Student: The target is a toxin whose binding site features a leucine in a loop, with tyrosines nearby. Its sequence is: MNYFLHFLCYSNKKHYICNIKREASMKYSELHRKLRKAGCYPTNRVIAGHPEWYSPLTGKYFPTSHHEKQEVASGTLRKIYRDAGL

The starting nanobody, numbered sequentially along its chain, is: QVQLQESGGGLVQAGGSLRLSCAASGQTDNINGMGWFRQAPGKEREFVALINWKRGKIYYADSVQGRFTISRDNAETTVYLQMNSLKPEDTAVYYCAARLPNEKNPGGVTVYWGQGTQVTVSS

The two are predicted to dock like this:
């Protein structure tokens, strides 16, 4: 629910909280779990230092990261979801 | 625009078999892969099996490997899922998926989904 407090931005006081849409954070460990549920799997290749994954659903290859505890940047997450077919 | 219609779901006892079908209609000429996903109540949709049209490459989820077989009709845009040795854990709505190139974005894809067919495996 915190993600939907945008309506408070119209207060003209210091506390008009433009409620900052909380960016949902997702670590690569959770991303990889979701990818596996979608049928994706890592290949034996590496792209510019990133592990390559494949989606049977989309037929696309895409990079992820070995760093399982790092958060996935939102632009990267959107691109991976598109390539994976999520 | 592609429409997908699943059929063949039903109630079966553990150890039994079912055969699902998915027929694609509409603008099907560019379909280049079809497959199956499933979703049990309260769970995320998960991959089951998919076949690529080119070269016939087949993919299975580990949980169904050796028990399920995906196949296609040679002349049709229809895929089948033969499900053997069914377990209660296979209970789910099974969705057909079809993959097409995205005409708006070279190298992109579009995936169409069916409305699903219920498979219930009783113990």
């Amino acid at each position: 629910m915190n993600y939907f407090l945008h309506f408070l931005c119209y207060s003209n006081k210091k506390h008009y909280i433009c409620n900052i849409k909380r960016e949902a954070s997702m670590k690569y460990s959770e991303l990889h779990r979701k990818l596996r549920k979608a049928g994706c799997y890592p290949t034996n290749r590496v792209i510019a230092g990133h592990p390559e994954w494949y989606s049977p659903l989309t037929g696309k290859y895409f990079p992820t990261s070995h760093h399982e505890k790092q958060e996935v940047a939102s632009g990267t997450l959107r691109k991976i979801y598109r390539d994976a077919g999520l | 625009q592609v429409q997908l219609q699943e059929s063949g779901g039903g109630l079966v006892q553990a150890g039994g078999s079912l055969r699902l079908s998915c027929a694609a209609s509409g603008q099907t000429d560019n379909i280049n892969g079809m497959g199956w996903f499933r979703q049990a109540p309260g769970k995320e949709r998960e991959f089951v099996a998919l076949i690529n049209w080119k070269r016939g490459k087949i993919y299975y989820a580990d949980s169904v490997q050796g028990r399920f077989t995906i196949s296609r009709d040679n002349a049709e845009t229809t895929v089948y899922l033969q499900m053997n040795s069914l377990k209660p854990e296979d209970t789910a709505v099974y969705y057909c998926a079809a993959r097409l190139p995205n005409e708006k974005n070279p190298g992109g894809v579009t995936v169409y989904w069916g409305q699903g067919t219920q498979v219930t495996v009783s113990s």

How do they meet?

Tutor: The structures and outcomes are all model predictions, untested by experiment. The target's Leu57 lies against the nanobody's Phe37, Leu50, Val111 and Trp113. Framework Glu44 forms salt bridges with the target's helical Arg33 and Lys34, while Phe47 hydrogen-bonds, backbone to backbone, with target Lys37.

Student: What do Ala97Tyr and Arg99Leu do in the nanobody's CDR3?

Tutor: Predicted affinity decreases sharply, and no reliable pose emerges. Ala97 only grazes target Leu57, but Arg99 hydrogen-bonds to the backbone of target Pro56 and Leu57 and rests against Thr58. Leucine's side chain cannot donate such bonds, though either mutation could be responsible.

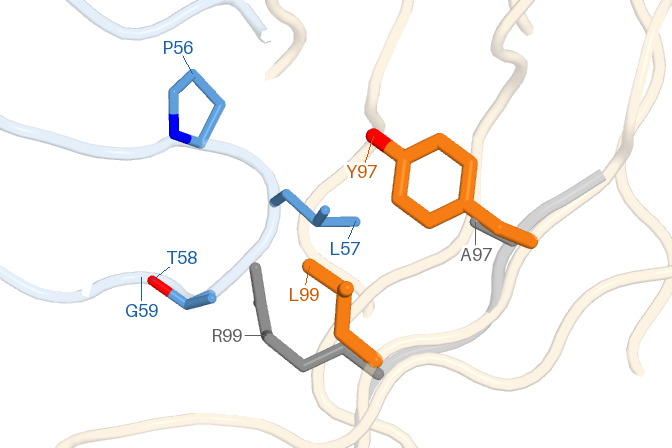
Arg99Leu and Ala97Tyr overlaid on the earlier pose near target Pro56 to Gly59, with old side chains gray, new ones orange and target residues blue. Dashes in these pictures mark polar contacts in a single prediction; the text goes by what most predictions agree on, which may be fewer bonds.

Student: And Tyr59Ile, in CDR2, with Arg99Ala?

Tutor: This variant scores far below the start, with no dependable placement. Tyr59 lies against target Tyr41, Tyr54 and Pro56 and hydrogen-bonds to Tyr54. Isoleucine lacks its ring and hydroxyl, and alanine lacks arginine's reach.

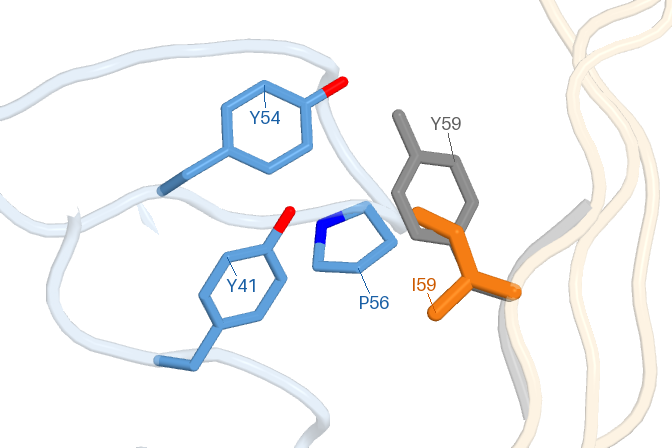
Tyr59Ile overlaid near target Tyr41, Tyr54 and Pro56.

Student: What about Gly107Tyr and Val109Tyr in CDR3?

Tutor: They are strongly disfavored by the calculation, which settles on no pose. Gly107's backbone hydrogen-bonds to target Lys60, and Val109 touches target Thr58. The added rings may crowd this close approach.

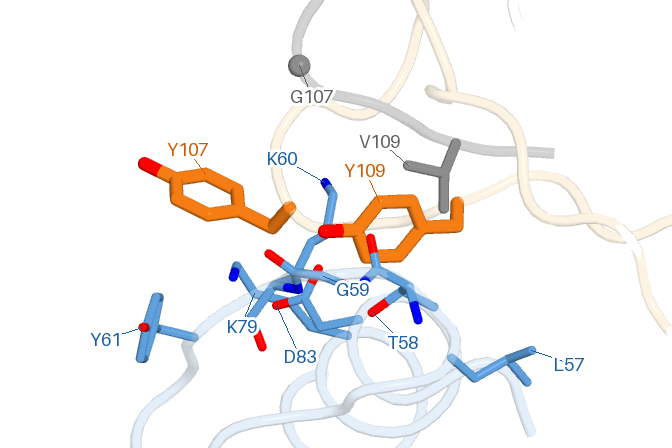
Gly107Tyr and Val109Tyr overlaid near target Thr58 and Lys60.

Student: Tyr59Trp with Arg99Ile?

Tutor: It is much less likely to bind, by the model, and its position is uncertain. Tryptophan keeps an aromatic face, but isoleucine cannot replace Arg99's bonds to the target backbone.

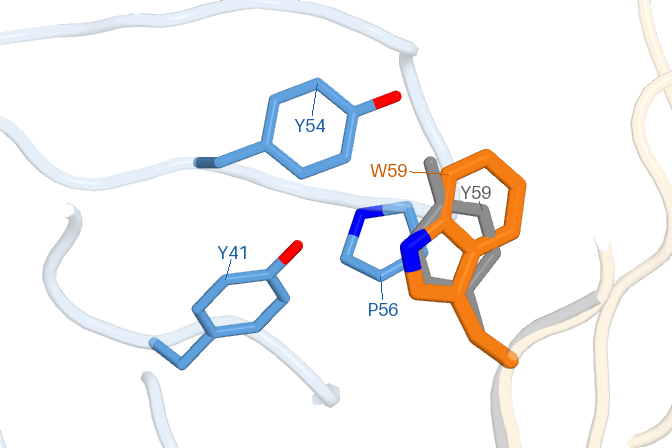
Tyr59Trp overlaid near target Tyr41, Tyr54 and Pro56.

Student: How does Asn52Asp fare in CDR2?

Tutor: Predicted affinity increases, making this the best design so far. Asn52 only brushes target Tyr54, whereas aspartate hydrogen-bonds to it, as the binder's Arg55 now does too. A carboxylate is a good acceptor for a tyrosine hydroxyl, which may outweigh Arg99 losing its bond to target Leu57.

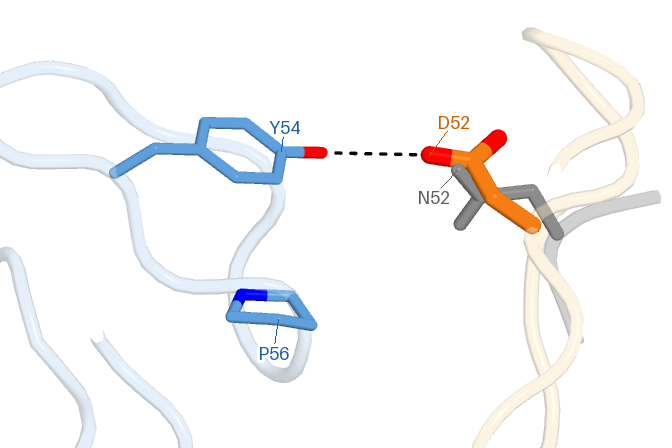
Asn52Asp beside target Tyr54 and Pro56.

Student: Then Arg55Lys in CDR2, with Val111Ile in CDR3?

Tutor: The variant scores above the best design so far, and both mutations carry forward. Lys55 keeps arginine's hydrogen bond to target Tyr54 and adds one to Tyr61. Ile111 still touches target Leu57, offering more hydrophobic surface. Arg99 regains its bond to Leu57, while Asp52 loses its own to Tyr54. Neither mutation can be credited alone.

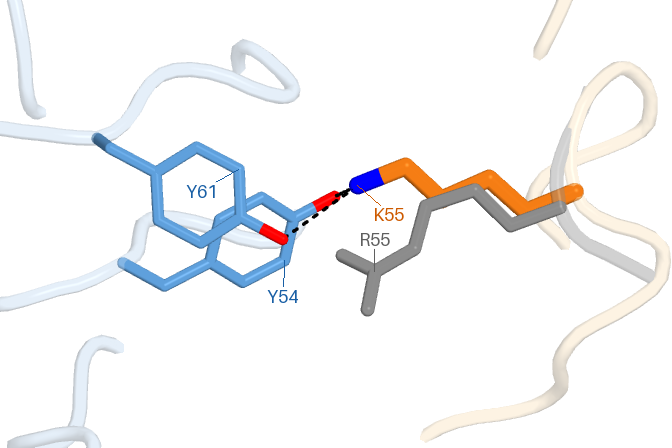
Arg55Lys beside target Tyr54 and Tyr61.

Student: What happens with Tyr59Arg?

Tutor: It is computed to be unfavorable, so tyrosine stays. Arginine touches target Tyr41 but loses Tyr54 and Pro56. The binder's Lys55 also loses its hydrogen bonds, although Phe47 gains contact with target Pro56. A broad ring probably covers this patch better than a flexible, charged chain.

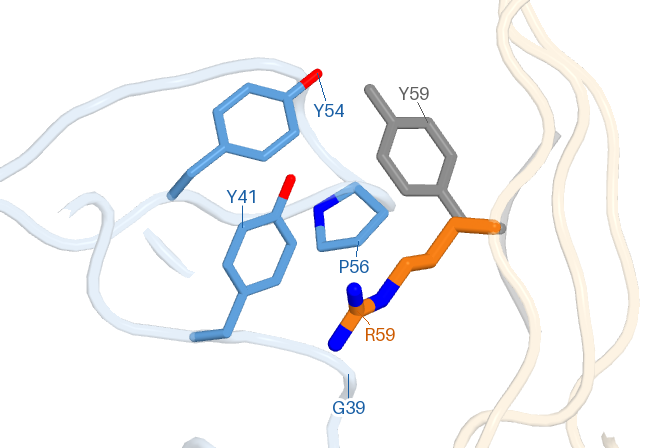
Tyr59Arg near target Tyr41, Tyr54 and Pro56.

Student: And Gly33Ala in CDR1, with Gly56Asp in CDR2?

Tutor: The pair is favored by the calculation and joins the best design so far. Neither position touches the target steadily, before or after, so contacts do not explain it. Replacing glycines might stiffen the loops, but that is conjecture.

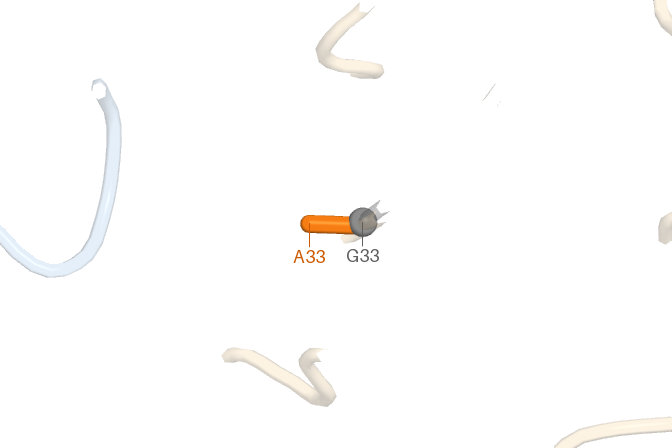
Gly33Ala, with no target residue close enough to draw.

Student: Arg99Phe with Val109Glu?

Tutor: Predicted affinity decreases steeply, without a trustworthy pose. Phenylalanine cannot supply Arg99's hydrogen bonds, and glutamate puts a charge where Val109 now nestles against target Thr58 and Lys60.

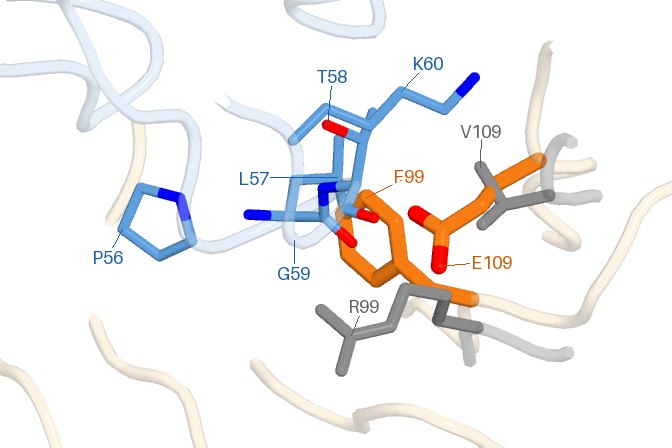
Arg99Phe and Val109Glu overlaid near target Pro56 to Lys60.

Student: How about Tyr59Met and Ile111Phe?

Tutor: They score far below the best design so far, with no clear binding mode. Methionine removes the ring facing the target's tyrosines, and phenylalanine may be too bulky beside target Leu57.

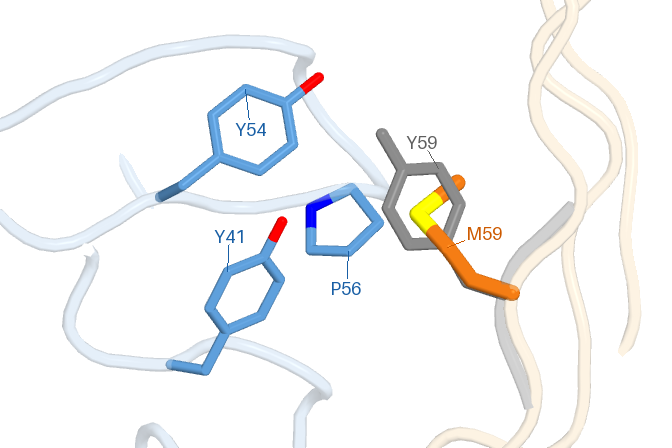
Tyr59Met overlaid near target Tyr41, Tyr54 and Pro56.

Student: What does Tyr59Trp do alone?

Tutor: Predicted affinity is essentially unchanged, and it is not adopted. Tryptophan covers the same target Tyr41, Tyr54 and Pro56, adding a hydrogen bond to Tyr41. However, the binder's Lys55 loses its bond to target Tyr61, and Glu44 nears the like-charged target Glu30. This tolerance suggests that Arg99Ile was the problem in their earlier pairing.

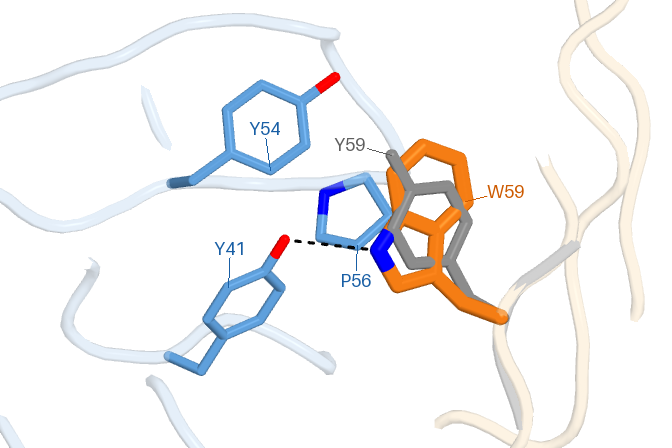
Tyr59Trp beside target Tyr41, Tyr54 and Pro56.

Student: And Arg99Phe with Ile111Val?

Tutor: The calculation strongly disfavors them and cannot place the binder convincingly. Valine already sat against target Leu57 in the starting design, so suspicion falls on losing Arg99's backbone bonds.

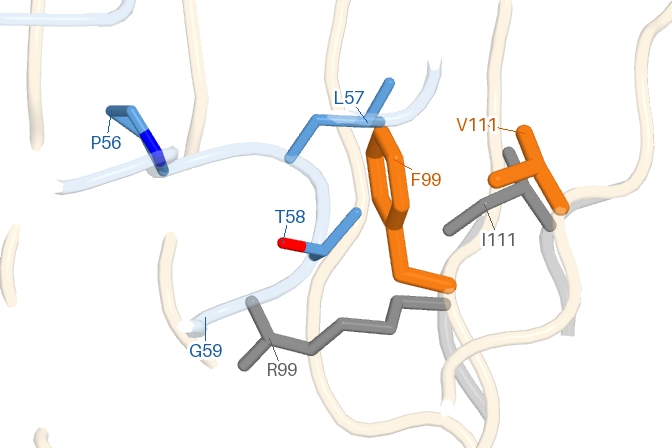
Arg99Phe and Ile111Val overlaid near target Pro56 to Gly59.

Student: Arg99Trp with Gly107Gln?

Tutor: By the model, this variant is far less likely to bind, and its pose is unresolved. Tryptophan's rigid ring is unlikely to reproduce arginine's bonding, while glutamine adds bulk where the binder's backbone meets target Lys60.

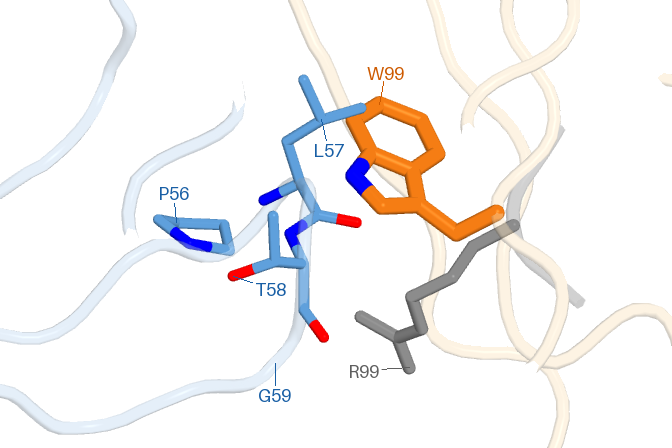
Arg99Trp overlaid near target Pro56 to Gly59.

Student: What about Lys55Arg and Gly107Ser?

Tutor: They score about level with the best design so far, which stays. Arg55 still touches target Tyr54, trading lysine's hydrogen bond to Tyr61 for bonds to Tyr54 and the Gly59 backbone. Ser107 keeps the backbone bond to target Lys60 and touches Arg82, so a small side chain seems to fit.

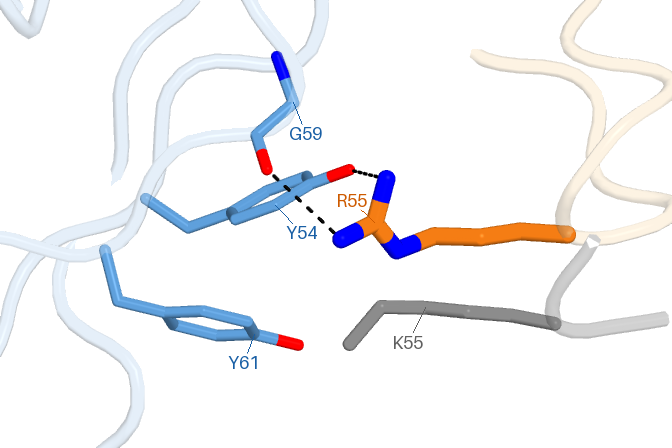
Lys55Arg beside target Tyr54, Gly59 and Tyr61.

Student: Ala97Leu with Arg99Gln?

Tutor: The combination is computed to be highly unfavorable, yielding no credible pose. Glutamine can donate hydrogen bonds, but it is shorter than arginine and uncharged. Leucine may also crowd target Leu57, which Ala97 just skims.

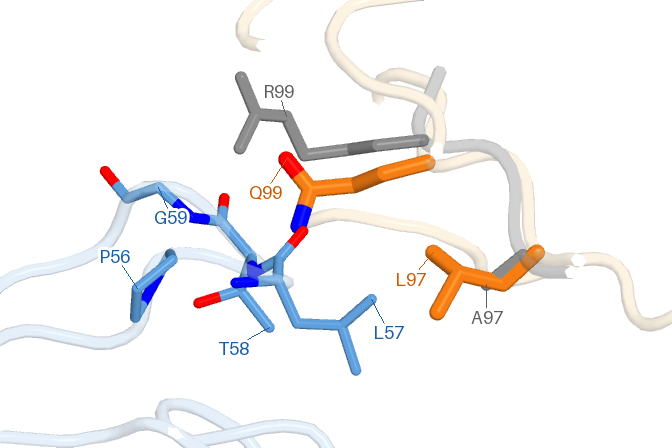
Arg99Gln and Ala97Leu overlaid near target Pro56 to Gly59.

Student: And Arg99Gly by itself?

Tutor: Predicted affinity decreases greatly. Glycine only grazes target Leu57, losing the backbone bonds and the Thr58 contact. The binder's Ala33 now touches Leu57, but Trp113 leaves it, and Tyr59 leaves target Tyr54. This isolates Arg99's contribution and suggests that it steadies the wider interface.

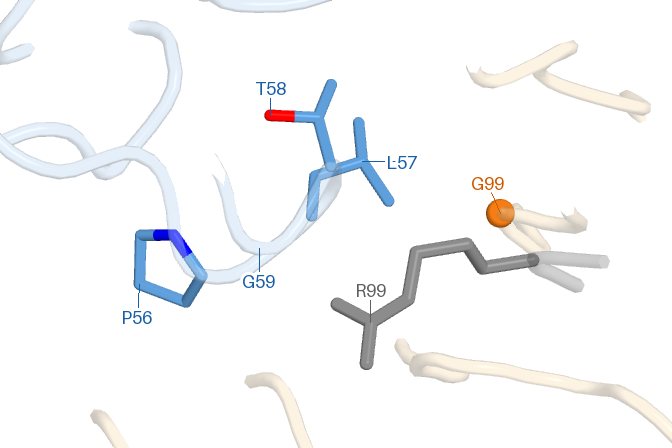
Arg99Gly near target Pro56 to Gly59.

Student: What of Tyr59Val with Val109Gly?

Tutor: The variant scores far below the best design so far, with no settled pose. Both side chains shrink, probably sacrificing packing against the target's Tyr41, Tyr54 and Pro56 patch and against Thr58 and Lys60.

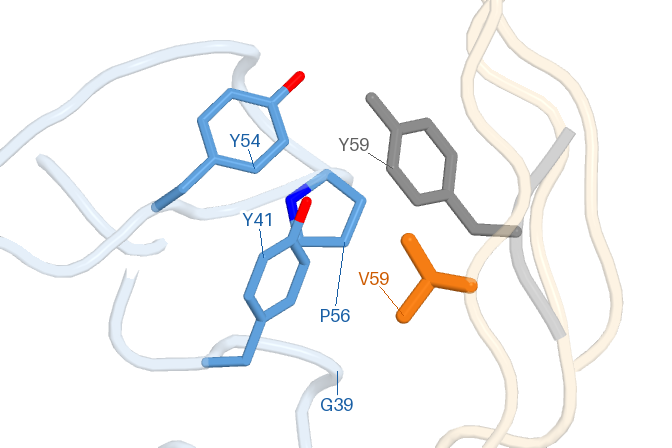
Tyr59Val overlaid near target Tyr41, Tyr54 and Pro56.

Student: Which design is best overall?

Tutor: The one carrying Gly33Ala, Asn52Asp, Arg55Lys, Gly56Asp and Val111Ile. It scores far above the start, with a confidently predicted interface. Its sequence is: QVQLQESGGGLVQAGGSLRLSCAASGQTDNINAMGWFRQAPGKEREFVALIDWKKDKIYYADSVQGRFTISRDNAETTVYLQMNSLKPEDTAVYYCAARLPNEKNPGGVTIYWGQGTQVTVSS

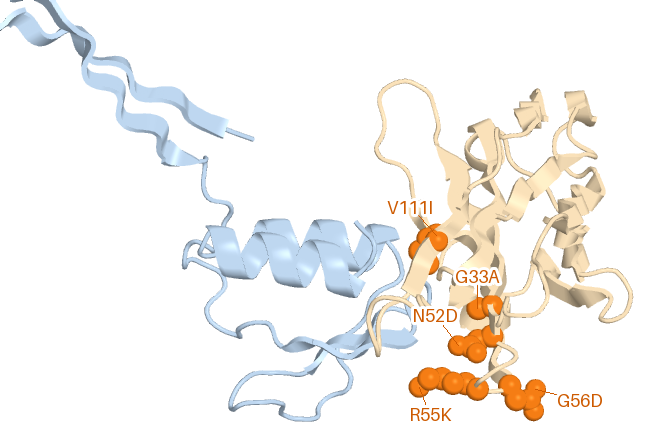
The final complex, target pale blue and binder pale orange, with changed side chains as orange spheres.

Student: So what does this target want from a binder?

Tutor: The predictions favor arginine at binder position 99, bonding to the backbone of target Pro56 and Leu57. They favor an aromatic ring at 59 against the target's Tyr41, Tyr54 and Pro56, and a long, basic donor at 55 near Tyr54. Aspartate at 52 helps, although its hydrogen bond does not persist, and the pair Ala33 and Asp56 helps without steady contact.

The best design surrounds target Leu57 with hydrophobic Phe37, Leu50, Ile111 and Trp113, while its Glu44 and Glu46 pair with the target's basic helix. Those framework residues and Leu50 are never varied here.

Above all, the calculations argue against replacing Arg99 or losing the ring at 59. More tentatively, since the evidence comes from paired mutations, they favor keeping 97 and 107 small and retaining compact, branched hydrophobic side chains at 109 and 111.